A nanobody against a Veillonella DUF4406 protein

A tryptophan in a surface loop marks this site on the DUF4406 domain-containing protein of Veillonella. Nearby lie a helix bearing lysines and aliphatic side chains, and a largely hydrophobic strand. The binder is a nanobody, numbered sequentially along its chain rather than by an antibody scheme. Nothing here is measured: all structures and effects on binding are computed.

Target sequence: MKEQKPWKPLVYVAHPFGGLIKNQKKIDRIMEKLVFNDDKHVYVSPIHNFGFAYLDGDEYQRGLDVCLELLKKCDILVICPGWENSKGCKQEVKLAIDNNIPVFLLGNWKQEVLMDNELEPYYDFMERRKIEEMECYSE

Starting nanobody: QVQLQESGGGLVQAGGSLRLSCAASGNIYGFTYVGWYRQAPGKEREFVAGIIVDVPFYADSVKGRFTISRDNAKNTVYLQMNSLKPEDTAVYYCAADQNGEFYKYWGQGTQVTVSS

In silico complex, binder last:
């Protein structure tokens, strides 16, 4: 039997966007918390990968279709609050259900992966990086 | 401890209608997700229709013909199937979430047979 490398599931984190700064800030915080506190999964956010491609009109659906292709390659879909009124999130949810991709609401996902606390506490990580304000991101 | 029970299956002529029910016992708070799936002989199980809270989703093959609905008072989800075709013949299963994790609870299935 050949040696096997450790495998980490790829988790797609779906969040409403619409080009709104409010939504960008929310998904920034969600991704930071997941990535810095859970090393058992690999996280991807379509907003961070393709947010610039979500243009109005004819280009919107093309950008979303790329995100849907990415979702097909992911192992888990996590859906964030507000998804119910988001055209993009509804299409992502439908695709996951159609393809039997495991789906979690964000709140239940956090309980599953963050209750273990195997990573350093968030505030200790922030002090180690000396992060008073990250110039690349707004709060 | 949570059990799902499907009912309403049977034999029906093409063009006819059936209404499936998925009832749950042991869960007084209800489910976030309930979905209907079907499996025909020799084929893989496929999604039919689902409802997340009160937002419905349908497979393309049944859109416009099937309607999923929820009765919170009875803790029951219904699948109204109209304009049935022989290709709708399958065992229909309902599935529900456990604390927000989709597809954790499954029923035993109910047979739907559509004669040509």
């Amino acid at each position: 039997m050949k040696e096997q490398k450790p495998w980490k599931p790829l988790v797609y984190v779906a969040h409403p966007f619409g080009g709104l700064i409010k939504n960008q800030k929310k998904i920034d915080r969600i991704m930071e918390k997941l990535v810095f506190n859970d090393d058992k999964h690999v996280y991807v956010s379509p907003i961070h990968n393709f947010g610039f491609a979500y243009l109005d009109g004819d280009e919107y659906q093309r950008g979303l279709d790329v995100c849907l292709e990415l979702l097909k390659k992911c192992d888990i879909l996590v859906i964030c609050p507000g998804w119910e009124n988001s055209k993009g999130c509804k299409q992502e949810v439908k695709l996951a259900i159609d393809n039997n991709i495991p789906v979690f609401l964000l709140g239940n996902w956090k309980q599953e992966v963050l209750m273990d606390n195997e990573l350093e506490p968030y505030y200790d990580f922030m002090e180690r990086r000396k992060i008073e304000e990250m110039e690349c991101y707004s709060e | 401890q949570v059990q799902l029970q499907e009912s309403g299956g049977g034999l029906v002529q093409a063009g006819g209608s059936l209404r499936l029910s998925c009832a749950a016992s042991g869960n007084i708070y209800g489910f976030t997700y309930v979905g209907w799936y079907r499996q025909a002989p020799g084929k893989e199980r496929e999604f039919v229709a689902g409802i997340i809270v009160d937002v419905p989703f349908y497979a393309d093959s049944v859109k416009g013909r099937f309607t999923i609905s929820r009765d919170n008072a009875k803790n029951t989800v219904y699948l109204q199937m109209n304009s049935l075709k022989p290709e709708d013949t399958a065992v229909y299963y309902c599935a529900a979430d456990q604390n927000g994790e989709f597809y954790k609870y499954w029923g035993q299935g109910t047979q739907v047979t559509v004669s040509s």

At the outset, the nanobody's CDR2 loop meets the target's Trp83 and helix, while CDR3 runs along the target strand around Val103. Each step mutates the best design so far.

In the Tyr103Phe variant, predicted recognition of the target is far poorer than in the starting design. This CDR3 tyrosine rests on the target's Asn100 and Pro102 and hydrogen-bonds to the backbone of Ile101. Phenylalanine keeps the ring but lacks the hydroxyl, and the variant finds no reliable binding position, suggesting that the polar group helps to seat the loop.

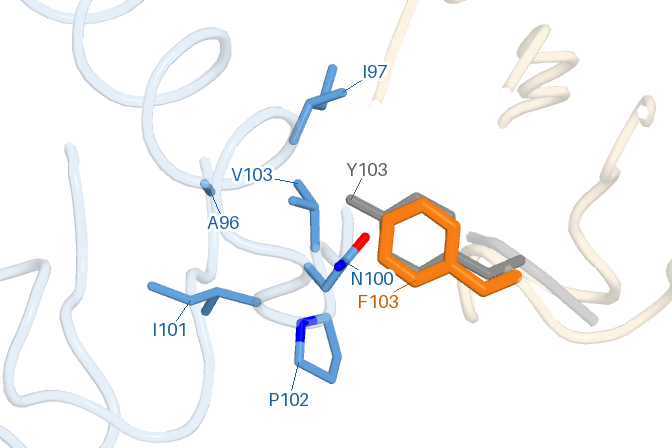
Tyr103Phe near the target's Asn100, Ile101 and Pro102, with the old side chain gray, the new one orange and target residues blue. In every panel, a dashed line is a polar contact in that particular model; the text follows the consensus of the predictions, so the two can differ.

With Thr32Val + Ala59Tyr + Phe102Val, modelled binding comes out much weaker. In the nanobody, Thr32 of CDR1 lies against the target's Leu105, Ala59 makes no lasting contact, and Phe102 both touches the target's Val103 and pairs with its backbone. The variant has no dependable placement, and the three effects cannot be separated.

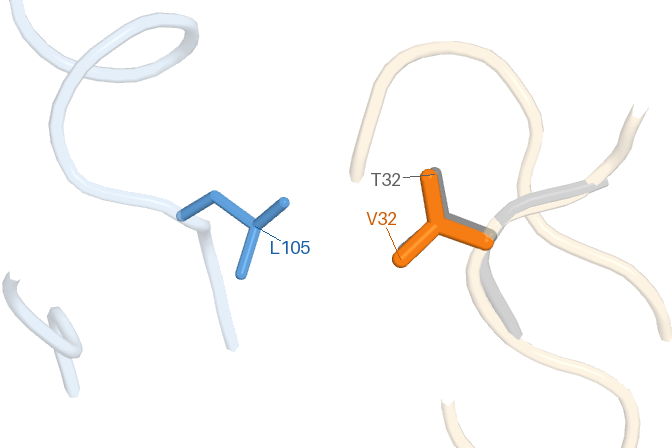
Thr32Val, overlaid on the earlier pose, beside the target's Leu105.

The Thr32Ile + Tyr33Ser + Phe102Tyr variant shows far poorer predicted binding. It alters the same contacts with the target's Leu105 and Val103 and removes a CDR1 ring that grazes the target's Ile97. No convincing complex forms, and any of the mutations could be responsible.

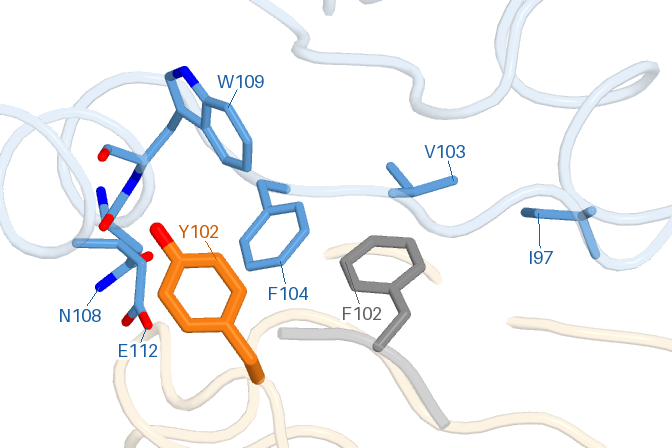
Phe102Tyr, overlaid on the earlier pose, near the target's Val103, Phe104 and Trp109.

For the binder carrying Tyr58Arg + Ala59Thr + Gly100Asp, the computed association is strongly disfavored. Tyr58 in CDR2 only brushes the target's Lys94, and Gly100 in CDR3 skims the target's Val103, Phe104, Leu105 and Asn108. Arginine beside a lysine, or aspartate against a nonpolar strand, could be costly, but the variant's placement is too uncertain to tell.

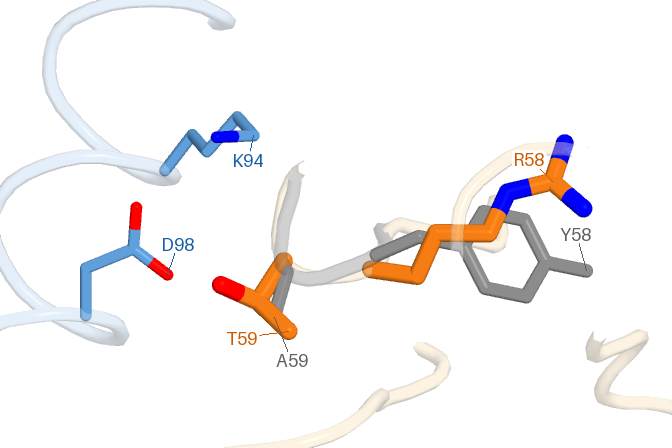
Tyr58Arg + Ala59Thr, overlaid on the earlier pose, near the target's Lys94 and Asp98.

In the Lys104Arg variant, recognition is predicted to be much poorer than in the best design so far. This CDR3 lysine has no steady partner on the target, and arginine preserves its charge. The contacts do not explain why the complex becomes ill-defined.

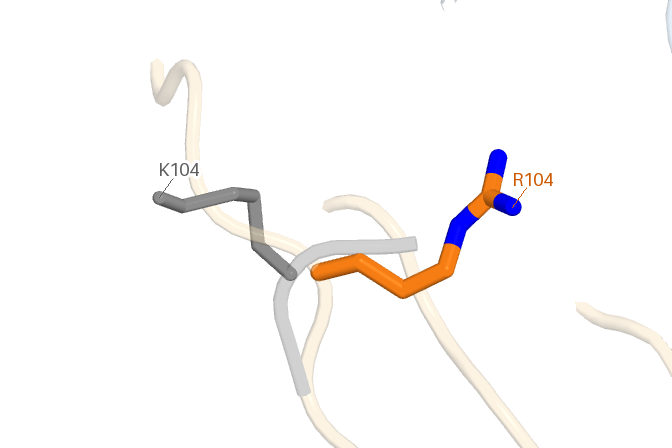
Lys104Arg, overlaid on the earlier pose, with no target residue close enough to draw.

With Phe57Thr + Gly100Ala + Phe102Leu, predicted binding comes out far weaker. The CDR2 ring of Phe57 spans the target's Trp83, Lys90, Val93 and Lys94, where the lysines' hydrocarbon stems can extend the nonpolar surface. Threonine is probably too small to cover this patch, although the two CDR3 mutations may also contribute to the loss of a settled pose.

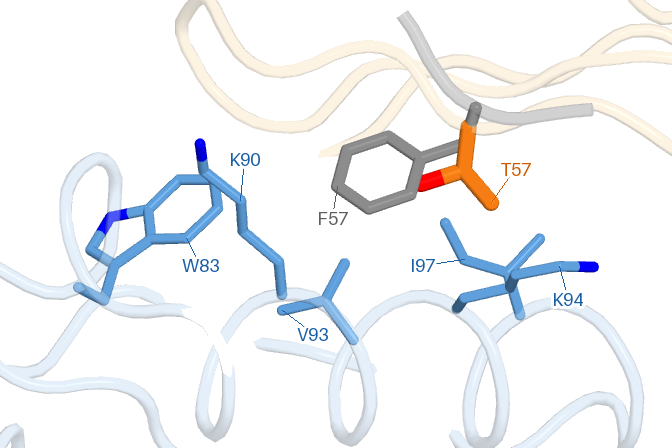
Phe57Thr among the target's Trp83, Lys90, Val93, Lys94 and Ile97.

The Tyr58Asp + Gly100Tyr + Tyr103Thr variant shows much poorer modelled binding and no trustworthy pose. It places an acid near the target's Lys94, adds bulk beside the strand, and removes the tyrosine that reaches the target's Ile101. That removal fits the Tyr103Phe result, but is not isolated here.

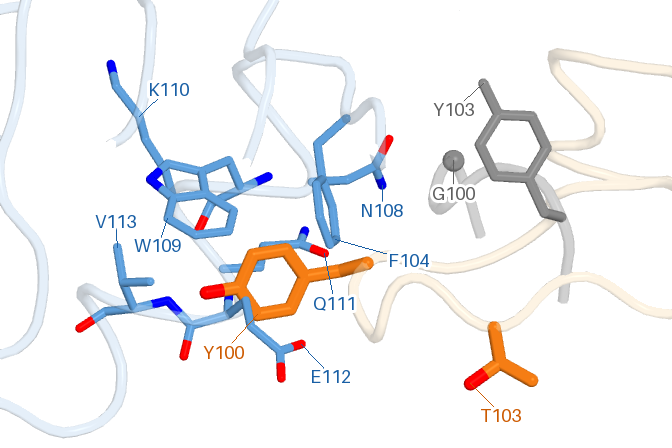
Gly100Tyr + Tyr103Thr, overlaid on the earlier pose, near the target's Phe104, Asn108 and Trp109.

For the binder carrying Phe102Tyr alone, the predicted association is disfavored, though less severely. Tyrosine could in principle keep the backbone bond to the target's Val103, yet the variant does not dock convincingly. Its hydroxyl may be poorly accommodated on this nonpolar surface.

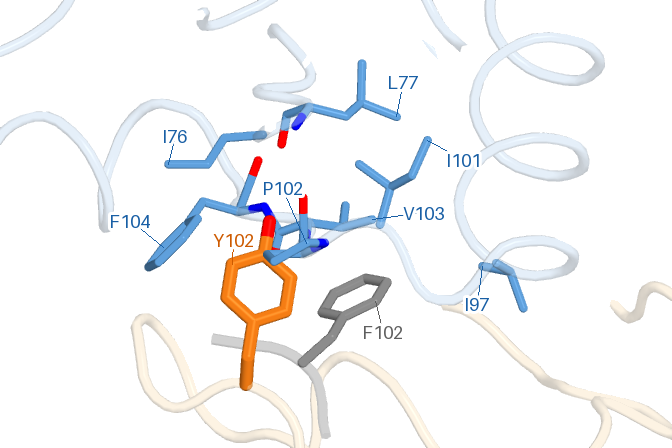
Phe102Tyr, overlaid on the earlier pose, near the target's Pro102, Val103 and Phe104.

In the Asn99Tyr variant, computed recognition is far poorer. Asn99 of CDR3 makes only glancing contact with the target's Asn108, and the tyrosine variant has no well-defined position. A large ring may fit badly where a compact amide sits.

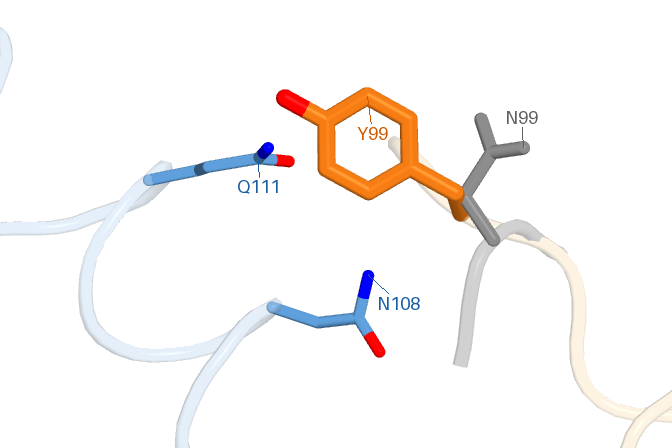
Asn99Tyr, overlaid on the earlier pose, near the target's Asn108 and Gln111.

With Ile52Lys + Phe57Tyr + Phe102Gln, binding is expected to be much weaker. Ile52 of CDR2 lies on the target's Trp83 alongside Phe57, so all three mutations put charged or polar groups into hydrophobic contacts. The cost of shedding their water may explain why no clear complex emerges, though their shares are unknown.

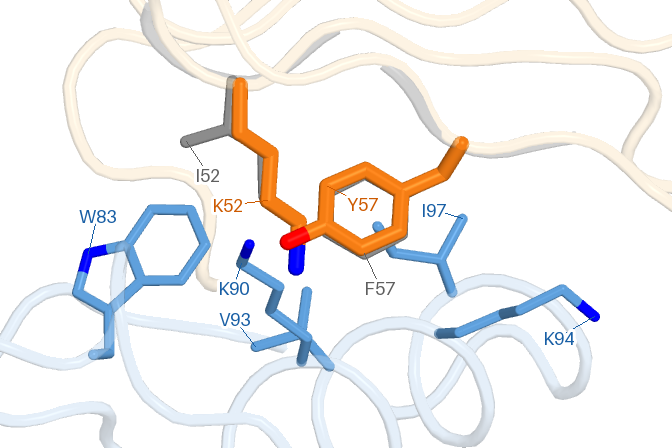
Ile52Lys + Phe57Tyr, overlaid on the earlier pose, near the target's Trp83, Val93 and Lys94.

The Phe102Arg variant shows poorer predicted binding. A long, charged side chain replaces the ring on the target's Val103, and the pose becomes uncertain. As with tyrosine, the likely lesson is that this position prefers a nonpolar side chain.

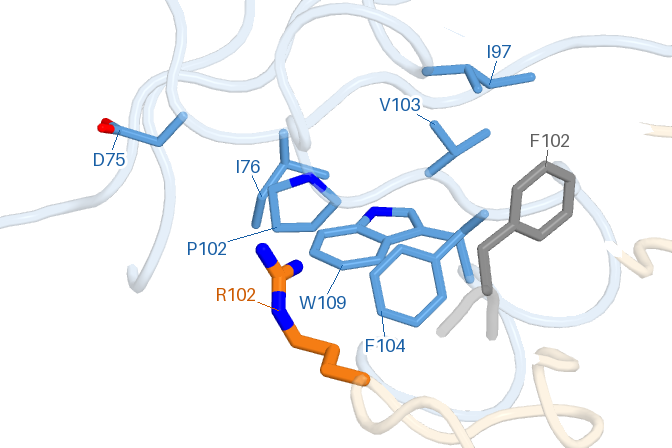
Phe102Arg, overlaid on the earlier pose, near the target's Asp75, Val103 and Phe104.

For the binder carrying Ile52Thr, the modelled association is strongly disfavored. Threonine keeps the branched shape but is shorter and more polar, and the variant lacks a reliable placement. Covering the target's Trp83 appears to require more hydrocarbon than it supplies.

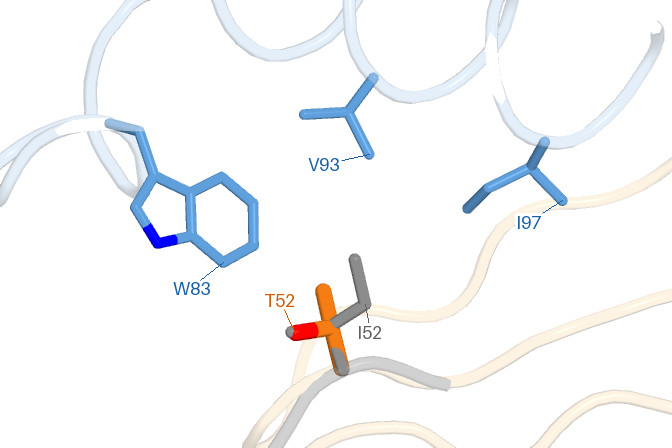
Ile52Thr, overlaid on the earlier pose, beside the target's Trp83, Val93 and Ile97.

In the Ile52Leu + Gln98Arg + Phe102Met variant, predicted recognition is improved over the best design so far, still the starting sequence. Leu52 keeps the contact with the target's Trp83 and also reaches Val93. Met102 lies on the target's Pro102 and Val103 without the former backbone bond, while position 98 in CDR3 has no steady partner before or after.

Elsewhere, the nanobody's Tyr33 settles onto the target's Ile97, but its framework Phe47 leaves the target's Asp98, its Asp60 loses a salt bridge to the target's Lys94, and its Tyr103 no longer bonds to the target's Ile101. Those particular links are therefore dispensable in this variant. Better nonpolar packing may compensate, but no single mutation can be credited, and all three are carried forward.

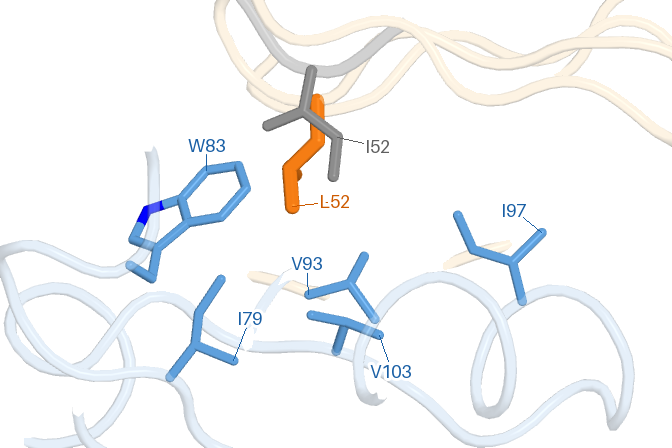
Ile52Leu beside the target's Trp83, Val93 and Ile97.

With Leu52Pro + Tyr58Ser + Gly100Met, predicted binding comes out far weaker than for this new best design. Proline shortens the side chain on the target's Trp83 and Val93 and constrains the CDR2 backbone. The other mutations alter light contacts with the target's Lys94 and strand, and without a credible pose the cause stays unresolved.

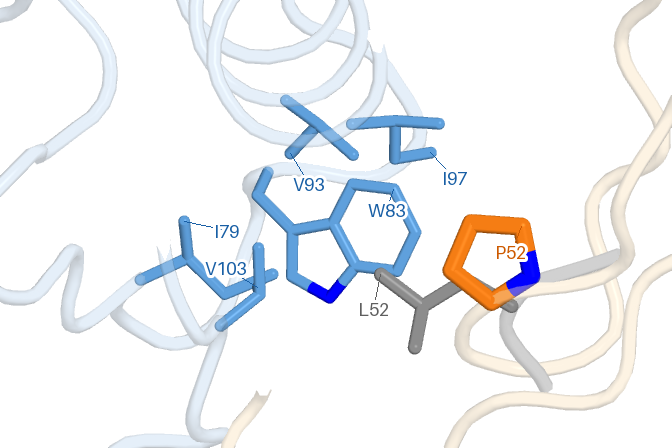
Leu52Pro, overlaid on the earlier pose, beside the target's Trp83 and Val93.

The Asn99Tyr variant, made now on the triple mutant, again shows much poorer computed binding. The asparagine grazes the target's Phe104 and Asn108, and replacing it leaves the complex ill-defined. The same result in two backgrounds suggests that even a lightly touching position can restrict size or shape.

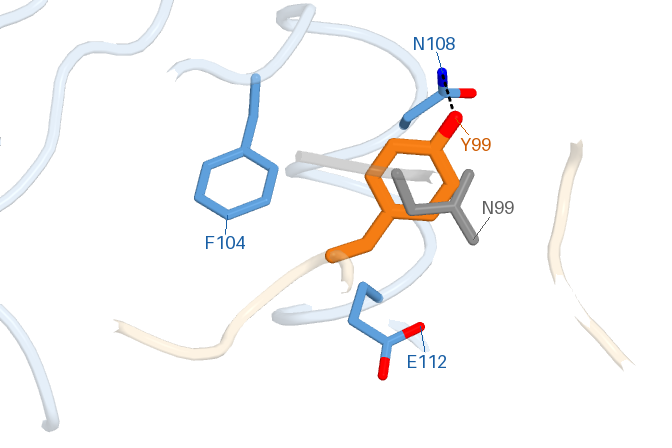
Asn99Tyr near the target's Phe104, Asn108 and Glu112.

For the binder carrying Phe57Trp, the predicted association is strongly disfavored. Phe57 by now covers the target's Ile97 as well as Trp83, Lys90, Val93 and Lys94. Tryptophan gives no dependable pose, perhaps because its larger ring system overfills a space that phenylalanine fits.

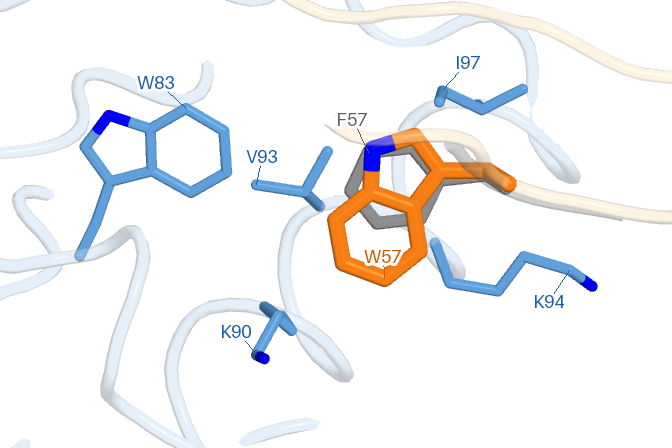
Phe57Trp, overlaid on the earlier pose, among the target's Trp83, Lys90, Val93, Lys94 and Ile97.

In the Gly100Ile variant, predicted recognition is greatly improved over the best design so far, and the mutation is kept. Where glycine only skims the target's Pro102, Val103 and Phe104, isoleucine presses on Ile97 and Val103 and forms a backbone-to-backbone hydrogen bond with Val103. Its branched, nonpolar side chain probably fills space between helix and strand while favoring the extended backbone needed for pairing. Earlier substitutions here all came with other mutations, so they say little about this position alone.

The nanobody also shifts, and its Arg98 and Asn99 gain hydrogen bonds to the target's Asn108. In exchange, its Tyr33 leaves the target's Ile97, its Leu52 leaves the target's Val93, and its Tyr103 leaves the target's Asn100.

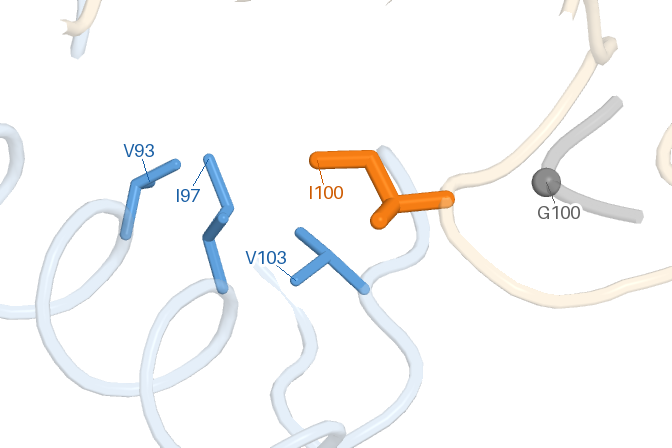
Gly100Ile beside the target's Val93, Ile97 and Val103, with the old binder overlaid on the new pose.

The best design overall carries Ile52Leu + Gln98Arg + Gly100Ile + Phe102Met. It is predicted to bind far better than the start, with moderate confidence in the modelled interface.

Final nanobody: QVQLQESGGGLVQAGGSLRLSCAASGNIYGFTYVGWYRQAPGKEREFVAGILVDVPFYADSVKGRFTISRDNAKNTVYLQMNSLKPEDTAVYYCAADRNIEMYKYWGQGTQVTVSS

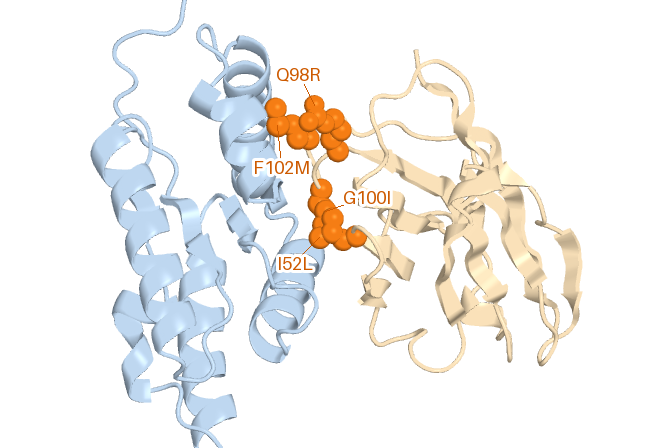
The final complex, with the target pale blue, the binder pale orange and side chains that differ from the start as orange spheres.

The predictions favor a hydrophobic core against this target. In CDR2, Leu52, Val55 and Phe57 gather around the target's Trp83, with Phe57 extending over the helix. In CDR3, Ile100, the best-supported single gain, joins the target's Ile97 to Val103 and pairs with the strand, while flexible, nonpolar Met102 lies on the target's Phe104, Tyr122 and Phe125. The nanobody's Thr32 and Phe47 add packing on the target's Leu105 and Ile97, respectively.

Polar contacts complete the modelled interface. The nanobody's Arg98 forms a salt bridge with the target's Glu112, its Asn99 hydrogen-bonds to the target's Asn108 and Glu112, and its Tyr103 bonds to the backbone of the target's Pro121. In the backgrounds tested, the predictions disfavor a small polar residue at nanobody position 52, tryptophan at 57, tyrosine at 99, tyrosine or arginine at 102, phenylalanine at 103 and, for reasons unexplained, arginine at 104. They favor nonpolar side chains sized to the target's surface, with backbone pairing at Val103 and hydrogen bonds around the edge.